User: The target is a DUF4878 domain-containing protein from Corallincola.

Target sequence: MKARRINALISLLCAFLLLTGCEEKVSTPEQAAIDFFAAIYIRADVNEATKYCMPELAELLVHYRSAHSVKRHVVGLSMNDVELTLSDTDADFFRKVATQAQVTVHFKGKIDGGVREDERTVIVVKKGLEWYVESIKPDIFMTNG

Starting binder: SELKERIQALYPVYQELQSALRYLERGFPGDREAQEAVAEAKEALAGYTYRLYLAWEREEAQQ

Computed backbone of the complex, before any changes:
């Protein structure tokens, strides 16, 4: 009886460790872009967002402090209830040699209670083995300055 | 290698063609001729760059 309980406890502990050990490092341009926007739009955690970006952009996020201000002034998209998806990805051979990439993220959510869709493109750069958001490309369809 | 550096330099050019195509699709959805012209340029650049990639792979295999 004690040996069965010890084996069950060890198996449960191993299963728990496997679940907690499933966190992945950011390793692709697409994951870096998704994590960056999810930190802002889904988790409302600007400090988390700074971990996914290069120092200059991180300092800009810290300047604005809150996810609300970052959405408005850094991203230019004050959207709530956001779902994030990826647009088409580039051919695999570029990824084998690339040190920078552009990633377009599709947003679906609500602005003033109405369903809206939009997209943003980020420039991501490789530092060591990890990808970081360097900048957000200006949205050429933003007509109000 | 020079091949690797050239592929790296051409990737941003390819991405700007993709951005131009997105611009045309969103802003000028009825102008298929403009969209097709940019799409063809993008595909031609991808094809050329893929041949550079294959050449780079051959160089690496001989190292």
């Amino acid at each position: 009886m004690k040996a069965r309980r010890i084996n069950a406890l060890i198996s449960l502990l191993c299963a728990f460790l496997l679940l907690t050990g499933c966190e992945e490092k950011v390793s692709t341009p697409e994951q870096a872009a998704i994590d960056f926007f999810a930190a802002i739009y889904i988790r409302a955690d600007v400090n988390e967002a700074t971990k996914y970006c290069m120092p200059e952009l991180a300092e800009l996020l810290v300047h604005y402090r809150s996810a609300h201000s970052v959405k408005r002034h850094v991203v230019g998209l004050s959207m709530n209830d956001v779902e994030l998806t990826l647009s088409d990805t580039d051919a695999d051979f570029f990824r084998k040699v690339a040190t920078q990439a552009q990633v377009t993220v599709h947003f679906k959510g609500k602005i003033d209670g109405g369903v809206r869709e939009d997209e943003r493109t980020v420039i991501v750069v490789k530092k060591g083995l990890e990808w970081y958001v360097e900048s957000i490309k200006p949205d050429i369809f933003m007509t109000n300055g | 290698s020079e091949l690797k550096e050239r592929i790296q330099a051409l990737y941003p050019v390819y991405q700007e063609l993709q951005s131009a195509l997105r611009y045309l699709e969103r802003g000028f959805p009825g102008d298929r001729e403009a969209q097709e012209a940019v799409a063809e340029a993008k595909e031609a650049l991808a094809g050329y760059t893929y041949r550079l990639y294959l050449a780079w792979e051959r160089e690496e295999a001989q190292q």

All structures and binding outcomes here are computed predictions, not measurements. What happens with arginine in place of the binder's Glu16 and lysine in place of Arg26?

Reply: Computed binding goes down. Glu16 hydrogen-bonds to the target's Gln102 and pairs with Lys137, while Arg26 forms salt bridges with its Asp118, Glu119 and Asp139. The model cannot place the variant reliably. A positive charge facing Lys137 may be responsible, but the mutations are not separated.

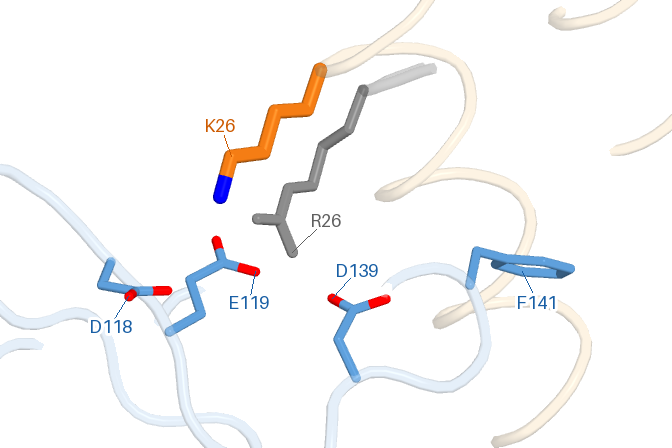
Lysine in place of Arg26 near the target's Asp118, Glu119 and Asp139, with the old side chain gray, the new orange and target residues blue. Dashes in these pictures mark polar contacts in a single prediction; the discussion ignores those that don't recur across predictions.

User: And valine in place of Ile7, with glutamate in place of Ala46?

Reply: The pair is computed to be favorable and becomes the incumbent. In the first helix, the shorter Val7 keeps the target's Val97 but loses Phe94. In the second, Glu46 lies against the target's Phe93, which alanine only grazed. Either mutation could supply the gain.

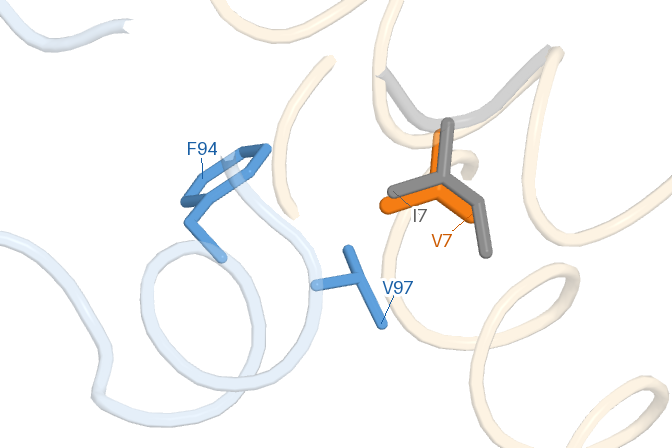
Valine in place of Ile7, with the target's Phe94 and Val97.

User: What about glutamine in place of Ser19 and lysine in place of Arg26?

Reply: Computed binding holds level, so the incumbent stays. Gln19 reaches farther than serine, hydrogen-bonding to the target's Thr104 and Thr121. Lys26 still touches the target's Phe141 but drops the salt bridges to Asp118 and Asp139. These changes may cancel, or neither may matter much.

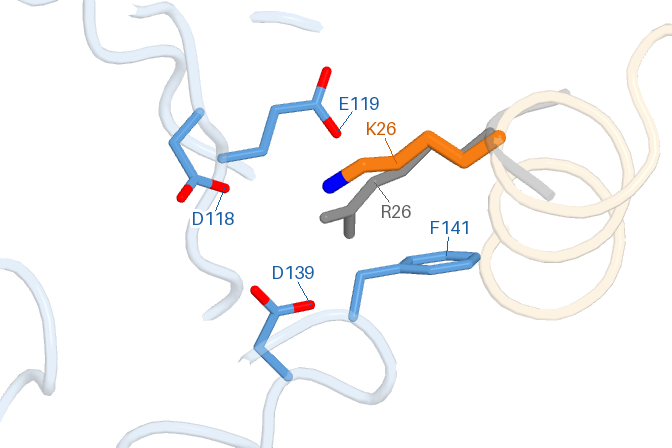
Lysine in place of Arg26, beside the target's Asp118, Glu119, Asp139 and Phe141.

User: Phenylalanine in place of Tyr11, with serine in place of Gln15?

Reply: This variant is less likely to bind, by the model. Phe11 keeps most of the ring's packing but lacks the hydroxyl that bonds to the target's Asp90 and Arg95. Ser15 loses glutamine's hydrogen bonds to Asp90 and the Gln102 backbone. Either loss could explain the decline.

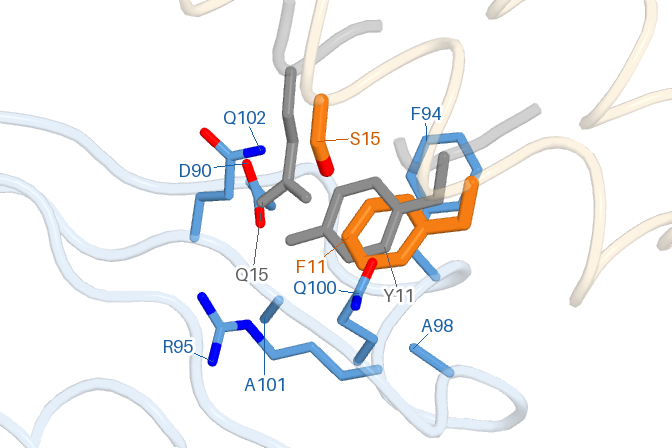
Phenylalanine in place of Tyr11 and serine in place of Gln15, near the target's Asp90, Arg95 and Gln102.

User: How does glutamate in place of Arg26 fare?

Reply: It is predicted to be harmless, though no improvement, and is not kept. The salt bridges vanish and Glu26 sits near the target's like-charged Glu119. Those bridges therefore seem dispensable, which casts suspicion on Arg16 in the first variant.

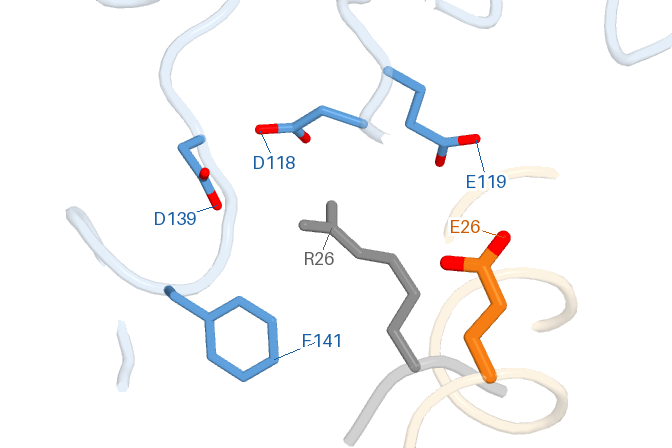
Glutamate in place of Arg26, with the target's Asp118, Glu119 and Asp139.

User: Alanine in place of Val7, and tryptophan in place of Tyr53?

Reply: Together they are expected to hurt badly. Val7 touches the target's Val97, and Tyr53 rests against its Phe93, Lys96 and Val97, but the variant has no dependable binding arrangement. Alanine may leave a gap, or tryptophan may crowd this largely hydrophobic patch.

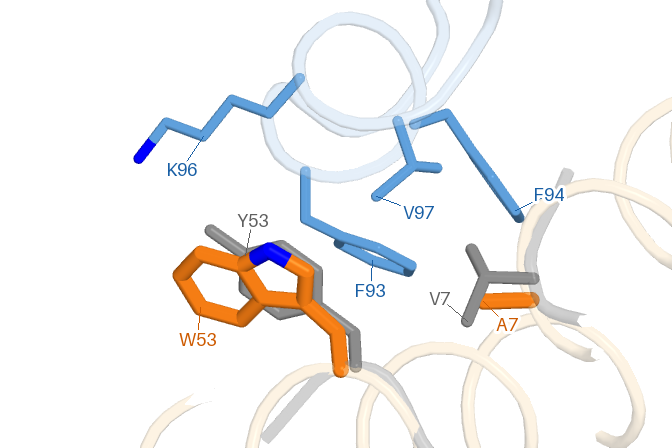
Tryptophan in place of Tyr53 and alanine in place of Val7, by the target's Phe93, Phe94, Lys96 and Val97.

User: What does glutamate in place of Gln15 do?

Reply: Computed binding is essentially unchanged, and the incumbent stands. Glu15 trades the hydrogen bond with the target's Asp90 for one with Gln100, while keeping its hold on Ala101 and the Gln102 backbone. Preserving glutamine's reach may make the like charge near Asp90 tolerable.

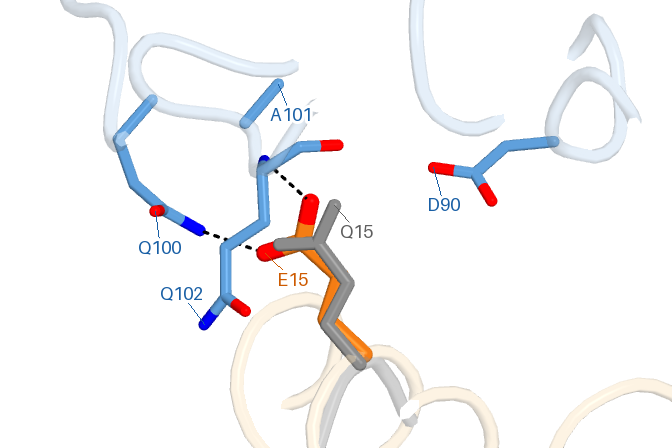
Glutamate in place of Gln15, among the target's Asp90, Gln100, Ala101 and Gln102.

User: And tryptophan in place of Tyr14, with serine in place of Thr49?

Reply: Computed binding goes up, and both mutations are carried forward. Tyr14 touches the target's Phe94, and the broader Trp14 covers Asp90 too. Ser49 retains threonine's contacts with the target's Phe93 and Phe94, and the binder's Val7 now meets both rings. Fuller coverage of this patch plausibly helps, though neither mutation can be credited alone.

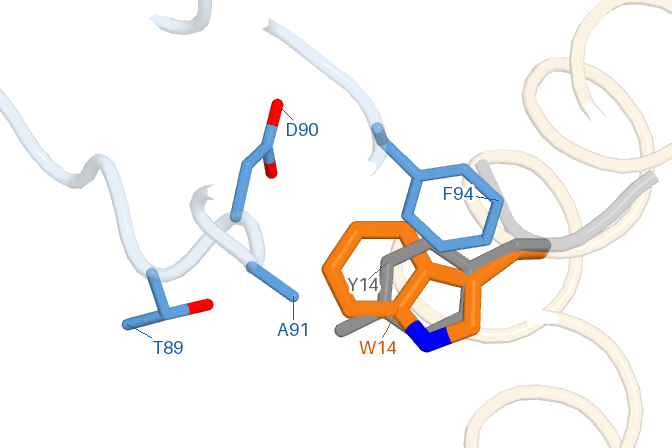
Tryptophan in place of Tyr14, near the target's Asp90 and Phe94.

User: Methionine in place of Tyr11, plus aspartate in place of Tyr53?

Reply: The combination is computed to be strongly unfavorable. Tyr11 lies among the target's Asp90, Phe94, Arg95, Ala98 and Ala101, while Tyr53 covers Phe93 and Val97. Without these rings, the model finds no convincing complex. Lost packing and a charge against hydrophobic residues are both possible causes.

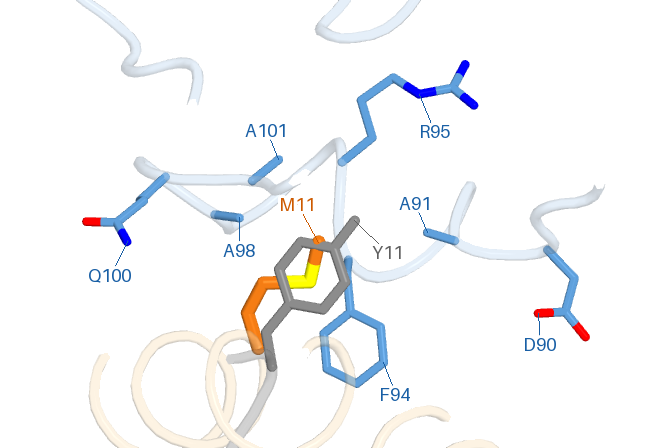
Methionine in place of Tyr11, with the target's Asp90, Phe94, Arg95 and Ala98.

User: What about leucine in place of Tyr11 alone?

Reply: Computed binding goes down sharply. Leu11 touches the target's Phe94 and Ala98 but loses Asp90, Arg95 and Ala101. The binder's Gln15 and Gln18 also lose hydrogen bonds, although Ser19 gains some. Hydrophobicity alone appears insufficient here.

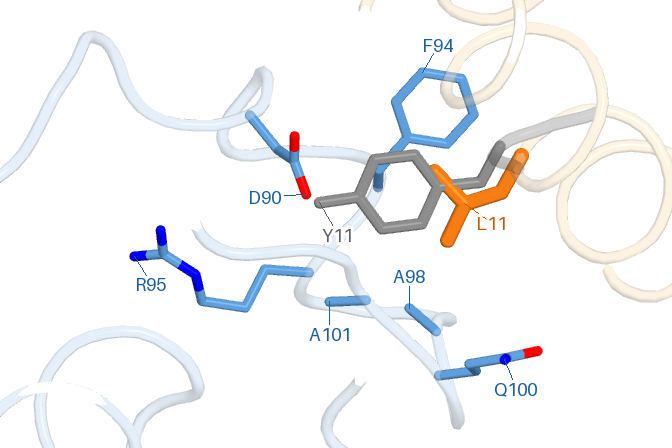
Leucine in place of Tyr11, amid the target's Asp90, Phe94, Arg95, Ala98 and Ala101.

User: And phenylalanine in place of Tyr11 alone?

Reply: It is predicted to be harmless, without displacing the incumbent. The hydrogen bonds to the target's Asp90 and Arg95 disappear, yet all the packing remains. The ring thus seems to matter more than the hydroxyl, making Ser15 the likelier culprit in the earlier pair.

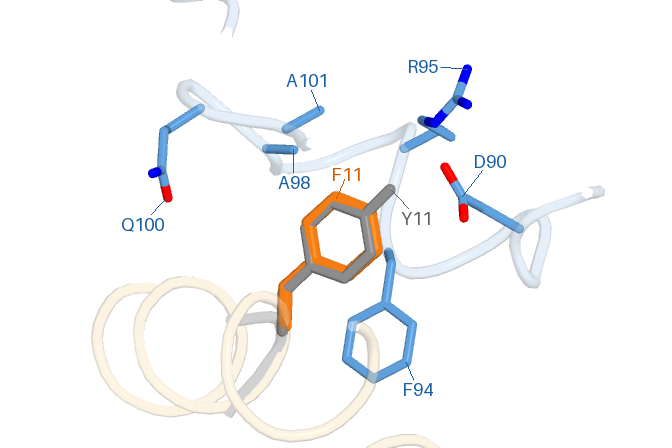
Phenylalanine in place of Tyr11, with the target's Asp90, Phe94 and Arg95.

User: Leucine in place of Pro12, with tyrosine in place of Trp56?

Reply: This variant is more likely to bind, by the model, and takes over as incumbent. Leu12 settles against the target's Gln100, which proline only brushed, and Tyr56 keeps tryptophan's contact with Val97. The binder's Gln8 shifts its hydrogen bonding from the target's Val97 backbone to that of Thr99 and Gln100. Removing proline may also regularize the first helix, but the mutations' contributions are unresolved.

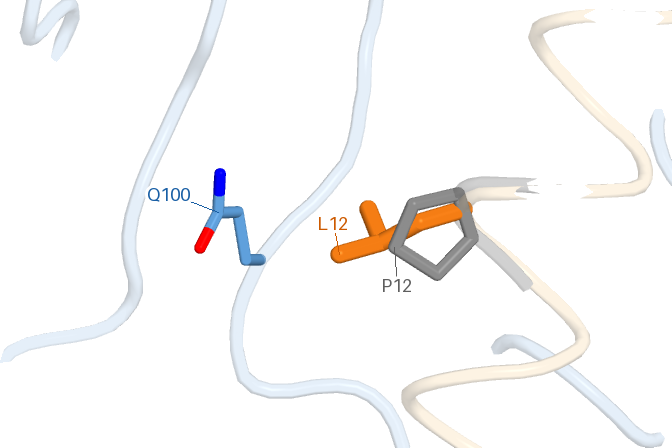
Leucine in place of Pro12, beside the target's Gln100.

User: Asparagine in place of Gln8, and lysine in place of Glu16?

Reply: They are predicted to be very harmful. Gln8 bonds to the target's Thr99 and Gln100, and Glu16 to its Gln102 and Lys137, whereas the variant's placement is uncertain. Asparagine may be too short, and lysine may repel Lys137. Both variants with a positive residue 16 fare poorly, though each carries another mutation.

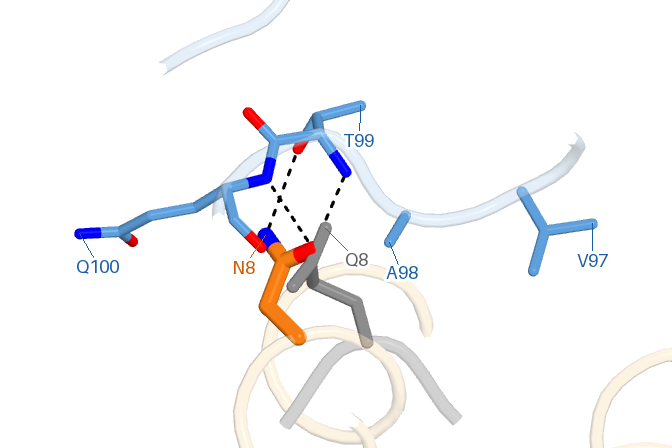
Asparagine in place of Gln8, near the target's Thr99 and Gln100.

User: How about arginine in place of Tyr23?

Reply: It is expected to help, and joins the incumbent. Tyr23 lies against the target's Ile140 and Phe141, while Arg23 only skims Phe141. The binder's neighboring Arg22 gains contact with the target's Ser87, but the contacts do not clearly explain the improvement.

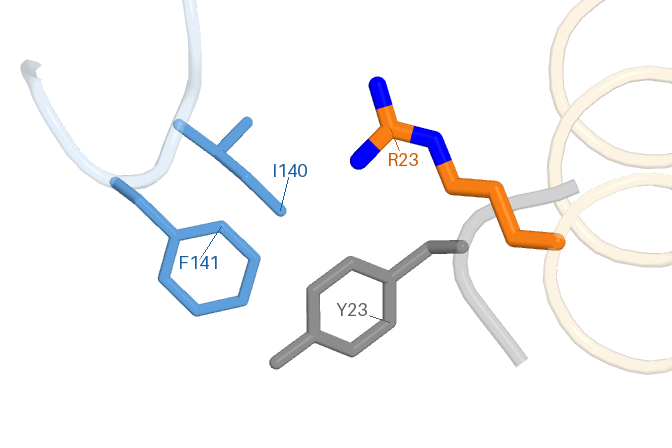
Arginine in place of Tyr23, with the target's Ile140 and Phe141.

User: And arginine in place of Tyr53?

Reply: Computed binding goes down steeply. Arg53 keeps the target's Phe93 but loses Lys96 and Val97. The binder's Tyr11 also loses Arg95, and Val7 loses Phe94. A flexible, positive side chain probably replaces the ring poorly, especially beside Lys96.

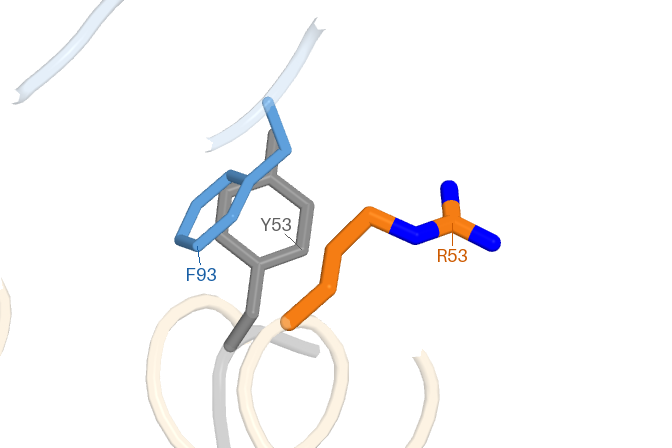
Arginine in place of Tyr53 by the target's Phe93, with the old binder laid onto the new pose.

User: Isoleucine in place of Leu10?

Reply: That is computed to be unfavorable and is not kept. Leu10 only grazes the target's Phe94, Ile10 makes no consistent contact, and the binder's Tyr11 loses its packing against Arg95. Isoleucine's branching near the backbone might disturb the helix, but the contacts explain little.

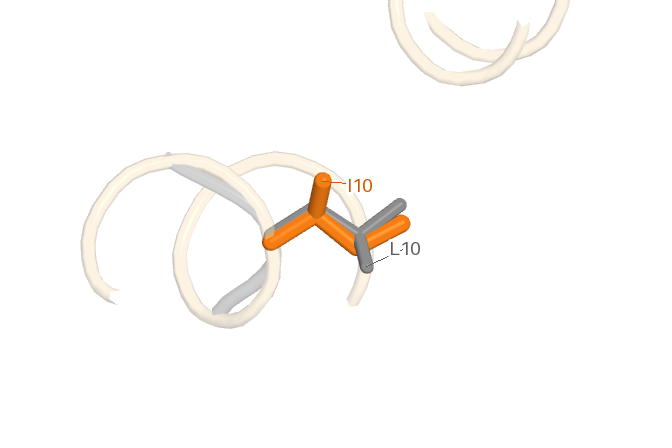
Isoleucine in place of Leu10, with no target residue close enough to draw.

User: Which design is best overall, and what does this target want?

Reply: The best carries Val7, Leu12, Trp14, Arg23, Glu46, Ser49 and Tyr56. It is predicted to bind far better than the start, with a confidently modelled interface.

Final binder: SELKERVQALYLVWQELQSALRRLERGFPGDREAQEAVAEAKEALEGYSYRLYLAYEREEAQQ

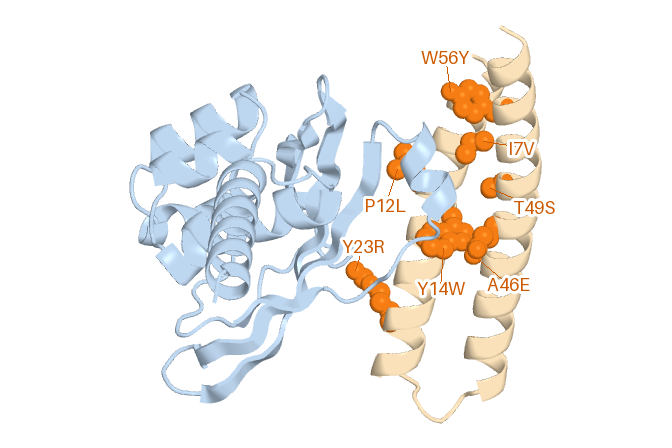
The final complex, target pale blue and binder pale orange, with side chains that differ from the start as orange spheres.

The predictions favor covering the target's Phe93, Phe94 and Val97 with both helices. The clearest needs are tyrosine or phenylalanine at binder position 11 and retention of Tyr53. Val7, Trp14, Glu46, Ser49 and Tyr56 complete that surface, and Leu12 meets the target's Gln100, though all these arrived in pairs.

Along the target's neighboring strand, the predictions lean toward glutamine at binder position 8, glutamine or glutamate at 15, and glutamate at 16, facing Lys137. Farther out, position 23 does better with arginine than tyrosine, and 26 tolerates either charge.

They disfavor leucine at 11, arginine at 53 and isoleucine at 10. On the weaker evidence of paired mutations, they also discourage shortening residues 8 or 15, alanine at 7, methionine at 11, tryptophan or aspartate at 53, and a positive charge at 16.